# Editing a nanobody against SepF

The target was the cell division protein SepF from Oscillospiraceae: MDRQMYSAASSDNMRPRIVICAPDRLEQTEDIVDQLQSGSSVLLNLGTSRRDIARRLLDFIAGVAYHNDNQVRRVAPSAYLILPYDAEVEADGYDDRYCG

The starting nanobody was: EVQLVESGGGLVQPGGSLRLSCAASGRTISRLSVAWFRQAPGQEREFVAGISMVEDEPLYADSVRGRFTNSRDNSKNTLYLQMNSLRAEDTAVYYCAASFRFDLDGKLREEDMHYWGQGTLVTVSS

Here is the predicted structure of the unmutated complex.
Amino acid sequence: MDRQMYSAASSDNMRPRIVICAPDRLEQTEDIVDQLQSGSSVLLNLGTSRRDIARRLLDFIAGVAYHNDNQVRRVAPSAYLILPYDAEVEADGYDDRYCG
Amino acid sequence: EVQLVESGGGLVQPGGSLRLSCAASGRTISRLSVAWFRQAPGQEREFVAGISMVEDEPLYADSVRGRFTNSRDNSKNTLYLQMNSLRAEDTAVYYCAASFRFDLDGKLREEDMHYWGQGTLVTVSS
């Protein structure tokens, strides 16, 4: 987590933080919650977890996102982008599925 | 607290049309999975149409696909169900439901709904 959690796309002192998480165990939810509580965006990749674990992870994260008023978007069959309540999201032609 | 209020039910002849509305308050419906369910007398409540909070496209039960159109107006915080080509078997109490939950398979399940409206009766009779 520590080497990859700081993939920032912005400049200056107002650098947004996007953390890519690929959990496959329920105890990894604490780290994800910490990132969301700190105001980071999370790209949640459930593609490598068992389906029963992925469902339980989503249920837990959905409750957290509800509490935080996060935006949640499916960006691939097993991947979700969890964003702050006021984030602006724009899909472009880079990814065919979200060209708007 | 999220509240849902349905309207638009009534009596209509076969082949006719109705539009149901579900006005939401307490939370923006773009932050919720929202759906219509229906229950005919003596039947279990069944999914009709809905929109998951994590998707842009509506989902439909096979029995209504092509005849019903589900849509969301975020500026009015309202979910709509346009019902065309109505049939006698569409007679039911229609319920609006919402949840902050979403599932990997994209289904909108009755047991996952956190909020329910009072229901509005649709009767299709010749």

The site on SepF comprised a helical stretch from R51 to Y66, strand residues Q71 to R74 and Y80, and nearby loop residues including D69, N70 and Y85. Numbering is sequential along each chain and follows no antibody scheme. All structures and effects on binding described here were computed, not measured in a laboratory.

## R27L/L104I

The binder's R27, in CDR1, lay against SepF Y66, hydrogen-bonded to its backbone and paired with D69. L104, in CDR3, touched SepF R51, A54, L58 and Y80, and its backbone bonded to R74.

In the R27L/L104I variant, predicted recognition of the target was about equal to that of the starting sequence, which remained the working design. I104 settled against SepF R55 and L58, while L27 only grazed Y66. The binder's T28, R31 and L32 picked up contacts with that tyrosine, perhaps compensating.

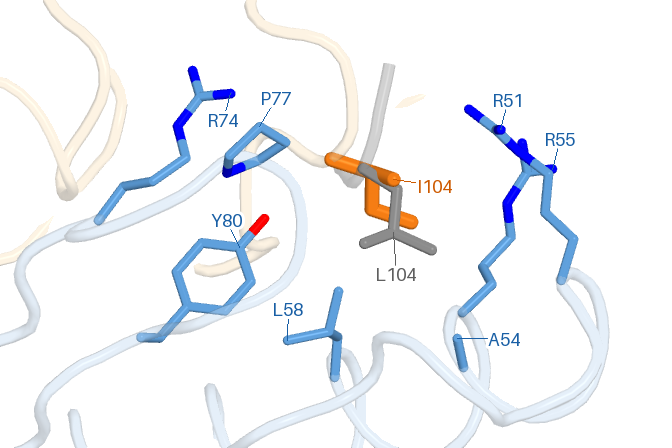
L104I near SepF R51, A54, R55 and L58, with the old side chain gray, the new one orange and target residues blue. The close-ups each come from a single predicted structure, whose polar contacts are dashed; the text follows the consensus of the predictions, so the two can differ.

## V54W

V54, in the binder's CDR2, rested on SepF V72, R73, R74 and Y80, with a backbone-to-backbone hydrogen bond to R74.

With tryptophan there, predicted affinity fell, and the edit was dropped. No reliable pose emerged. An indole was probably too bulky for a place where the two backbones approached so closely.

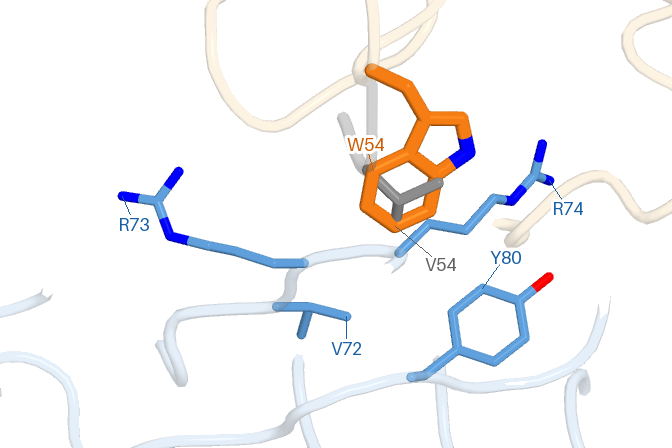
V54W with SepF V72, R73, R74 and Y80.

## R31K/V34M

In CDR1, R31 formed a salt bridge with SepF D69, touched Q71 and hydrogen-bonded to the backbone of Y85. The binder's V34 had no steady target contact.

With R31K/V34M applied, binding was predicted to weaken, and neither edit was kept. The nanobody could not be placed with confidence. Lysine keeps the charge but lacks arginine's spread of hydrogen-bond donors, which may have mattered, though the methionine could also have been responsible.

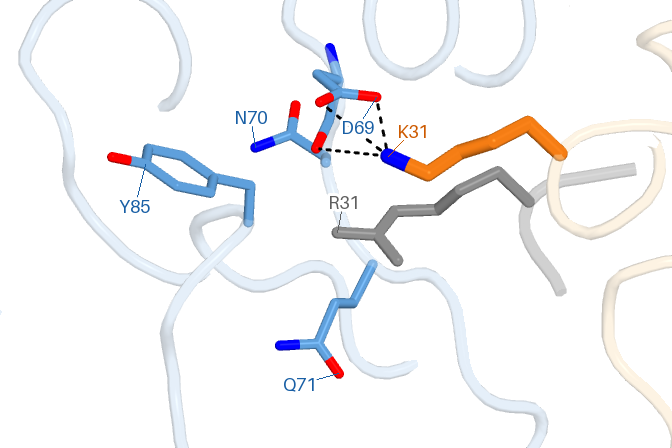
R31K with SepF D69, N70, Q71 and Y85.

## R31N/M53W

This design shortened the binder's R31, the partner of SepF D69, and enlarged M53, a CDR2 residue lying against SepF V72.

Modelled recognition was poorer than in the working design, which stood. The pose was again uncertain. Losing the charge and adding bulk beside the target strand were both plausible causes.

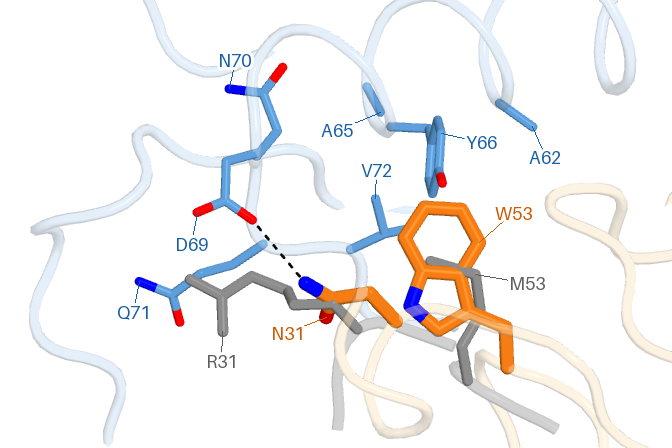
R31N/M53W with SepF Y66, D69, Q71 and V72.

## S33N/M53P

S33, in the binder's CDR1, made no steady contact, while M53 leaned on SepF V72.

Predicted affinity rose sharply, and this became the working design. Yet N33 stayed off the target and P53 only brushed SepF V72 and R73. Elsewhere, the binder's L32 gained contact with Y66, R31 with D69 and R101 with D59, while R27 lost its salt bridge and V54 and F102 left Y80. Proline may have stiffened CDR2 in a useful shape, but the two edits were not separated.

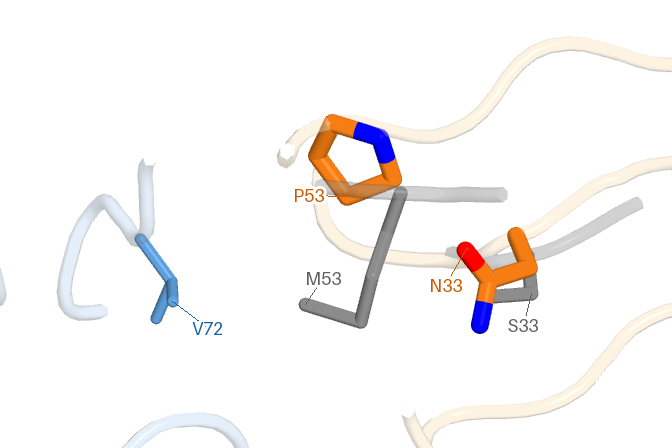
S33N/M53P with SepF V72.

## D56E/L104D

The binder's D56, in CDR2, paired with SepF R73. L104 now lay along SepF R51, A54 and R55, its backbone bonded to R74.

With both edits applied, expected binding was greatly reduced, and they were discarded. No dependable complex was obtained. Despite the nearby arginines, aspartate at 104 may have been a poor substitute for a leucine covering nonpolar surface, although this pair alone could not establish that.

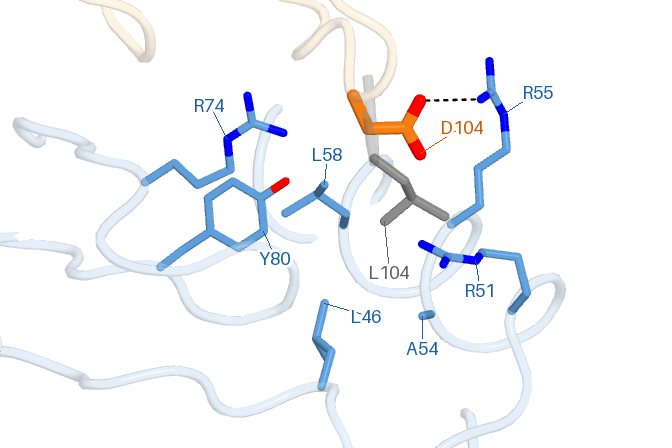
L104D with SepF R51, A54, R55, L58 and R74.

## F100Y

F100, in the binder's CDR3, lay over SepF G63 and Y66, where the glycine left room for a ring against the helix.

In the F100Y variant, predicted recognition matched that of the working design, and phenylalanine stayed. Tyrosine touched the same residues, so the ring apparently did the work and the hydroxyl added little.

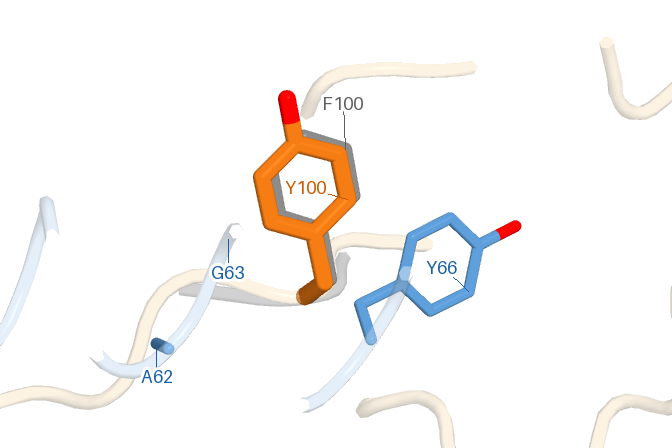
F100Y with SepF A62, G63 and Y66.

## D112N

The binder's D112, in CDR3, had no steady target contact at this stage.

When its charge was removed, computed affinity fell, so aspartate was retained. N112 made only glancing contact with SepF R55. The binder also lost the backbone bond from D103 to SepF R74 and the salt bridge from D105 to R51. The acid may have helped to position CDR3 against this arginine-rich surface.

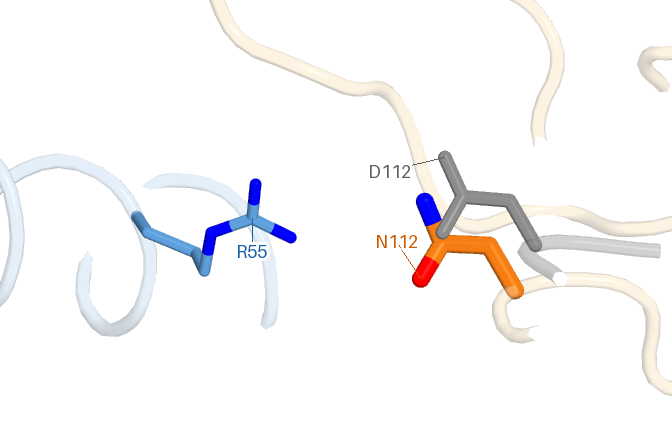
D112N with SepF R55.

## D56E

Here the binder's D56, the partner of SepF R73, was lengthened on its own.

With D56E applied, predicted binding was roughly maintained, and the working design was unchanged. E56 held no steady contact, suggesting that the salt bridge was dispensable. This also pointed to L104D as the main cause of the earlier double edit's decline.

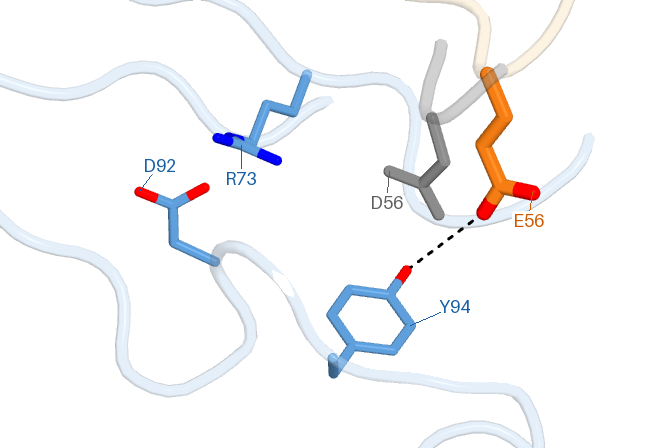
D56E with SepF R73, D92 and Y94.

## H114N

H114, near the end of the binder's CDR3, did not steadily touch SepF.

In the H114N variant, modelled recognition improved, and the edit joined the working design. N114 did not engage the target either, and the binder's R101 lost some packing against SepF D59. The contacts did not explain the gain.

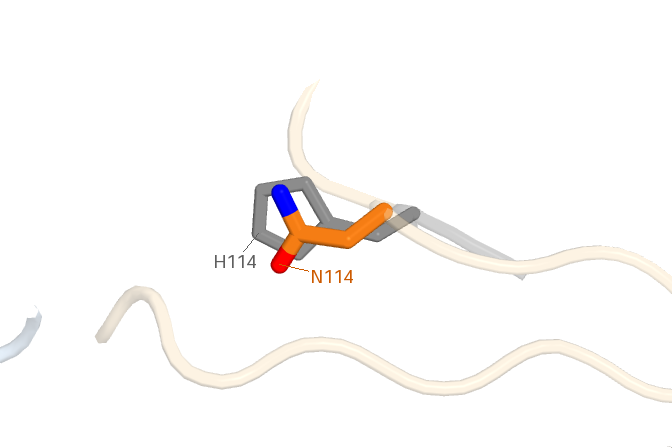
H114N, with no target residue close enough to be drawn.

## V54I/E55D

The binder's V54 sat against SepF V72, R73 and R74, and its neighbour E55 formed a salt bridge with R74.

Predicted affinity rose, and both edits were carried forward. I54 preserved the backbone bond to SepF R74 and also reached Y80, while D55 kept the salt bridge. The binder's D103 lost a backbone bond to Y80. One extra carbon may have filled space that suited isoleucine though not tryptophan, but the shorter acid could equally have contributed.

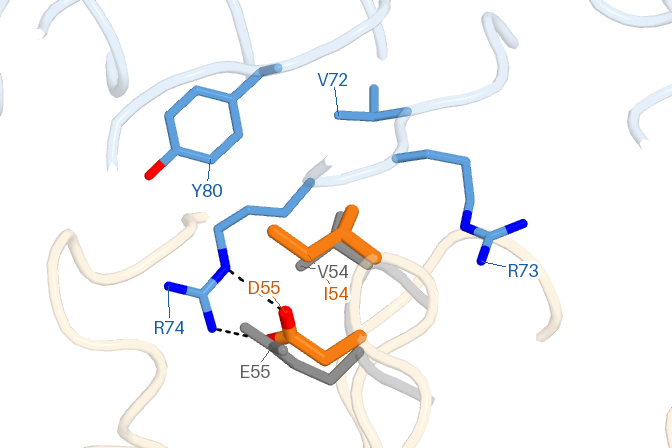
V54I/E55D with SepF V72, R73, R74 and Y80.

## I54V/L104P

This design returned the binder's I54, on the SepF strand, to valine and replaced L104, which touched SepF R51, A54 and R55.

With these edits, binding was expected to be much weaker, and neither was adopted. V54 kept isoleucine's contacts. P104 shifted from SepF R51 toward L58, and the binder's F102 lost its backbone bond to R55. Proline distorting CDR3 seemed the likelier cause, though the reversion may have added to it.

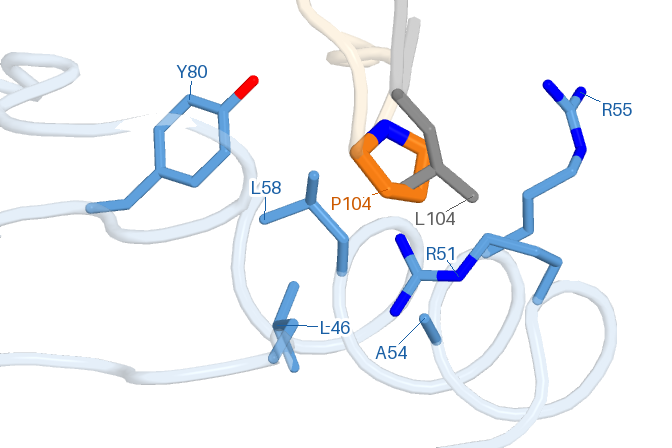
L104P with SepF R51, A54, R55 and L58.

## P53L

The binder's P53 made only light contact with SepF V72 and R73.

In the P53L variant, predicted recognition was far poorer, so proline stayed. L53 found no steady partner. The binder's R31 lost its bonds to the SepF backbone at D69 and N70, and D56 parted from R73. This supported the idea that proline served by shaping the loop, something leucine or the original methionine would do less well.

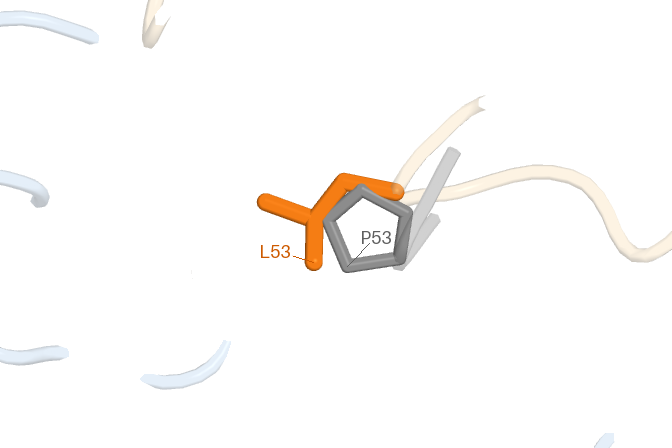
P53L, with no target residue close enough to be drawn.

## R27S

The binder's R27 still lay along SepF Y66 and hydrogen-bonded to its backbone.

On the change to serine, computed affinity fell steeply, and the edit was rejected. S27 did hydrogen-bond to Y66, but the binder's R31 moved toward that tyrosine and gave up its bonds to the SepF backbone at D69, N70 and Y85. A long side chain at 27 may have kept R31 in place. Leucine had been tolerated earlier, but with another edit and before R31 had formed this full network.

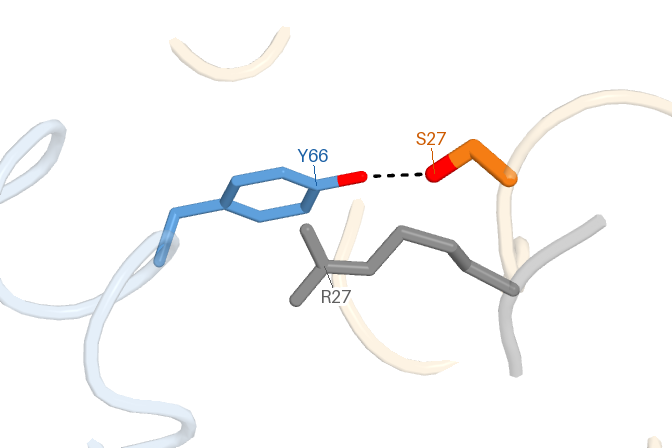
R27S with SepF Y66.

## R101Y

In CDR3, the binder's R101 paired with SepF D59 but also sat near the like charge of R55.

With R101Y applied, modelled binding was reduced, and arginine was kept. Y101 touched D59 without an ion pair, and the binder's F102 and D103 lost their polar links to SepF R55. The salt bridge apparently outweighed any repulsion.

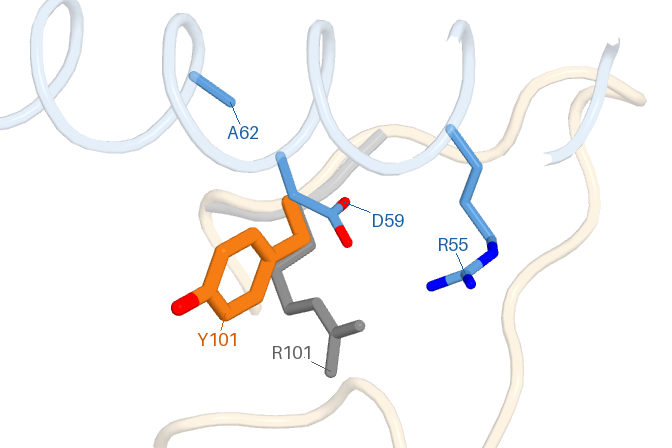
R101Y with SepF R55, D59 and A62.

## R27I/I54W

These edits changed the binder's R27, against SepF Y66, and I54, against V72 to R74 and Y80.

Predicted recognition was far below that of the working design, which was retained. I27 had no steady contact, and the binder's R31 again lost its bonds to the target backbone. W54 slid to SepF Q71 and R73, abandoning the backbone pairing with R74. Both positions had fared badly in single edits, so both probably contributed.

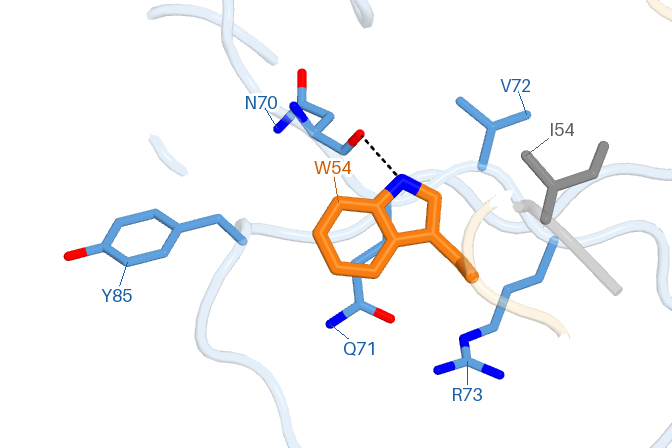
I54W with SepF Q71, V72 and R73, the old binder laid onto the new pose.

## D103Q/G106L

In the binder's CDR3, D103 formed a salt bridge with SepF R55, and G106 just reached R74.

Expected affinity fell heavily, and the pair was set aside. No convincing pose was found. Glutamine removed a complementary charge, while leucine may have crowded the target or restricted the loop, and either could have accounted for the loss.

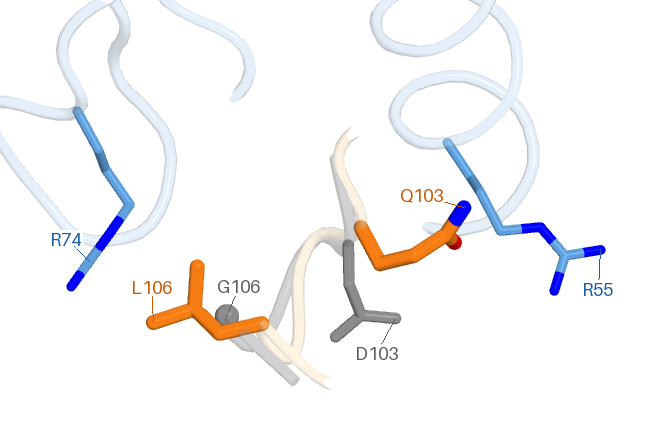
D103Q/G106L with SepF R55 and R74.

## L104Y

The binder's L104, lying along SepF R51, A54 and R55, was changed alone.

With tyrosine there, predicted binding was greatly reduced, and leucine stayed. Y104 touched SepF A54 and L58, while the binder's F102 and D103 lost their links to R55. The ring probably displaced the loop. Across the designs, this position seemed to suit a medium aliphatic side chain, as only isoleucine had appeared in a variant that held level.

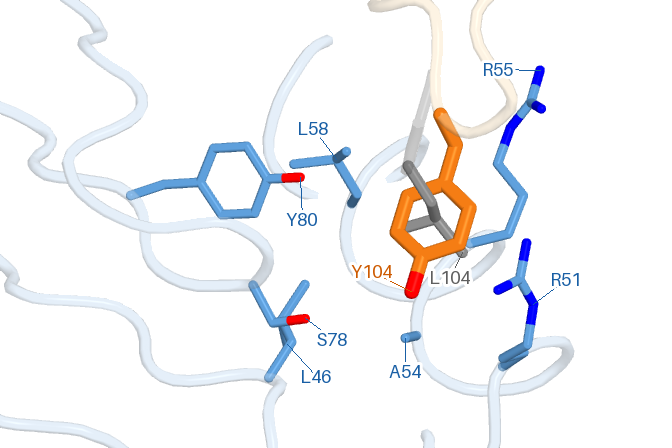
L104Y with SepF R51, A54, R55 and L58.

## L32F

L32, in the binder's CDR1, rested against SepF Y66.

In the L32F variant, computed recognition was far poorer, and the edit was not kept. F32 still touched Y66, and the binder's L104 gained contact with SepF L58. Nothing in these contacts explained so large a drop, though the ring may have crowded the binder's own loops.

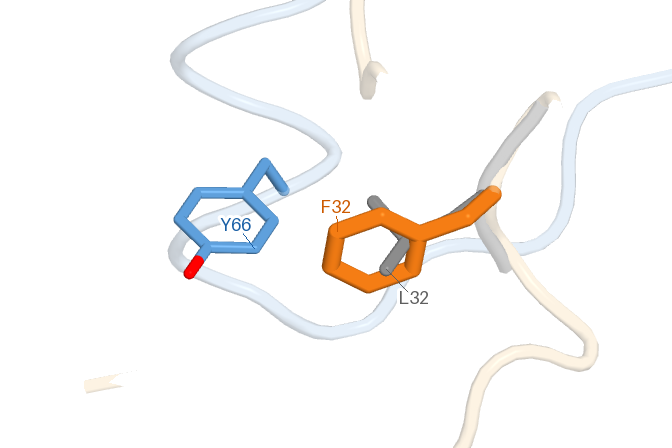
L32F with SepF Y66.

## What the predictions favor against SepF

The best design carried S33N/M53P/V54I/E55D/H114N, had a confidently modelled interface and was predicted to bind far better than the start: EVQLVESGGGLVQPGGSLRLSCAASGRTISRLNVAWFRQAPGQEREFVAGISPIDDEPLYADSVRGRFTNSRDNSKNTLYLQMNSLRAEDTAVYYCAASFRFDLDGKLREEDMNYWGQGTLVTVSS

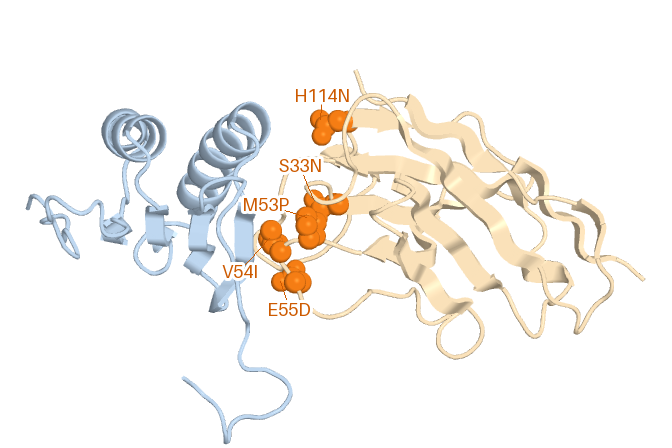
The final complex, with SepF pale blue, the binder pale orange and side chains that differ from the start as orange spheres.

Around SepF Y66, the predictions favored the binder's R27, leucine at 32 and an aromatic ring at 100, either phenylalanine or tyrosine. R31 anchored the adjoining target loop through D69 and the backbone of D69, N70 and Y85.

Along the SepF strand, they favored proline at binder position 53, a compact branched residue at 54 with its backbone paired to R74, and an acid at 55 facing the same arginine. The salt bridge from D56 appeared optional.

On the SepF helix, the binder's F102, never varied, covered L58 and A62 and reached V72 on the strand, while L104 lay along R51, A54 and R55. Charges were complementary, with binder R101 meeting D59, D103 and D112 meeting R55, and D105 meeting R51. Away from direct contact, asparagine was preferred to histidine at 114.

The predictions argued against larger aromatics at binder positions 32, 54 and 104, against an acid and probably proline at 104, against serine at 27 or leucine at 53, and against removing the CDR3 charges that face this helix.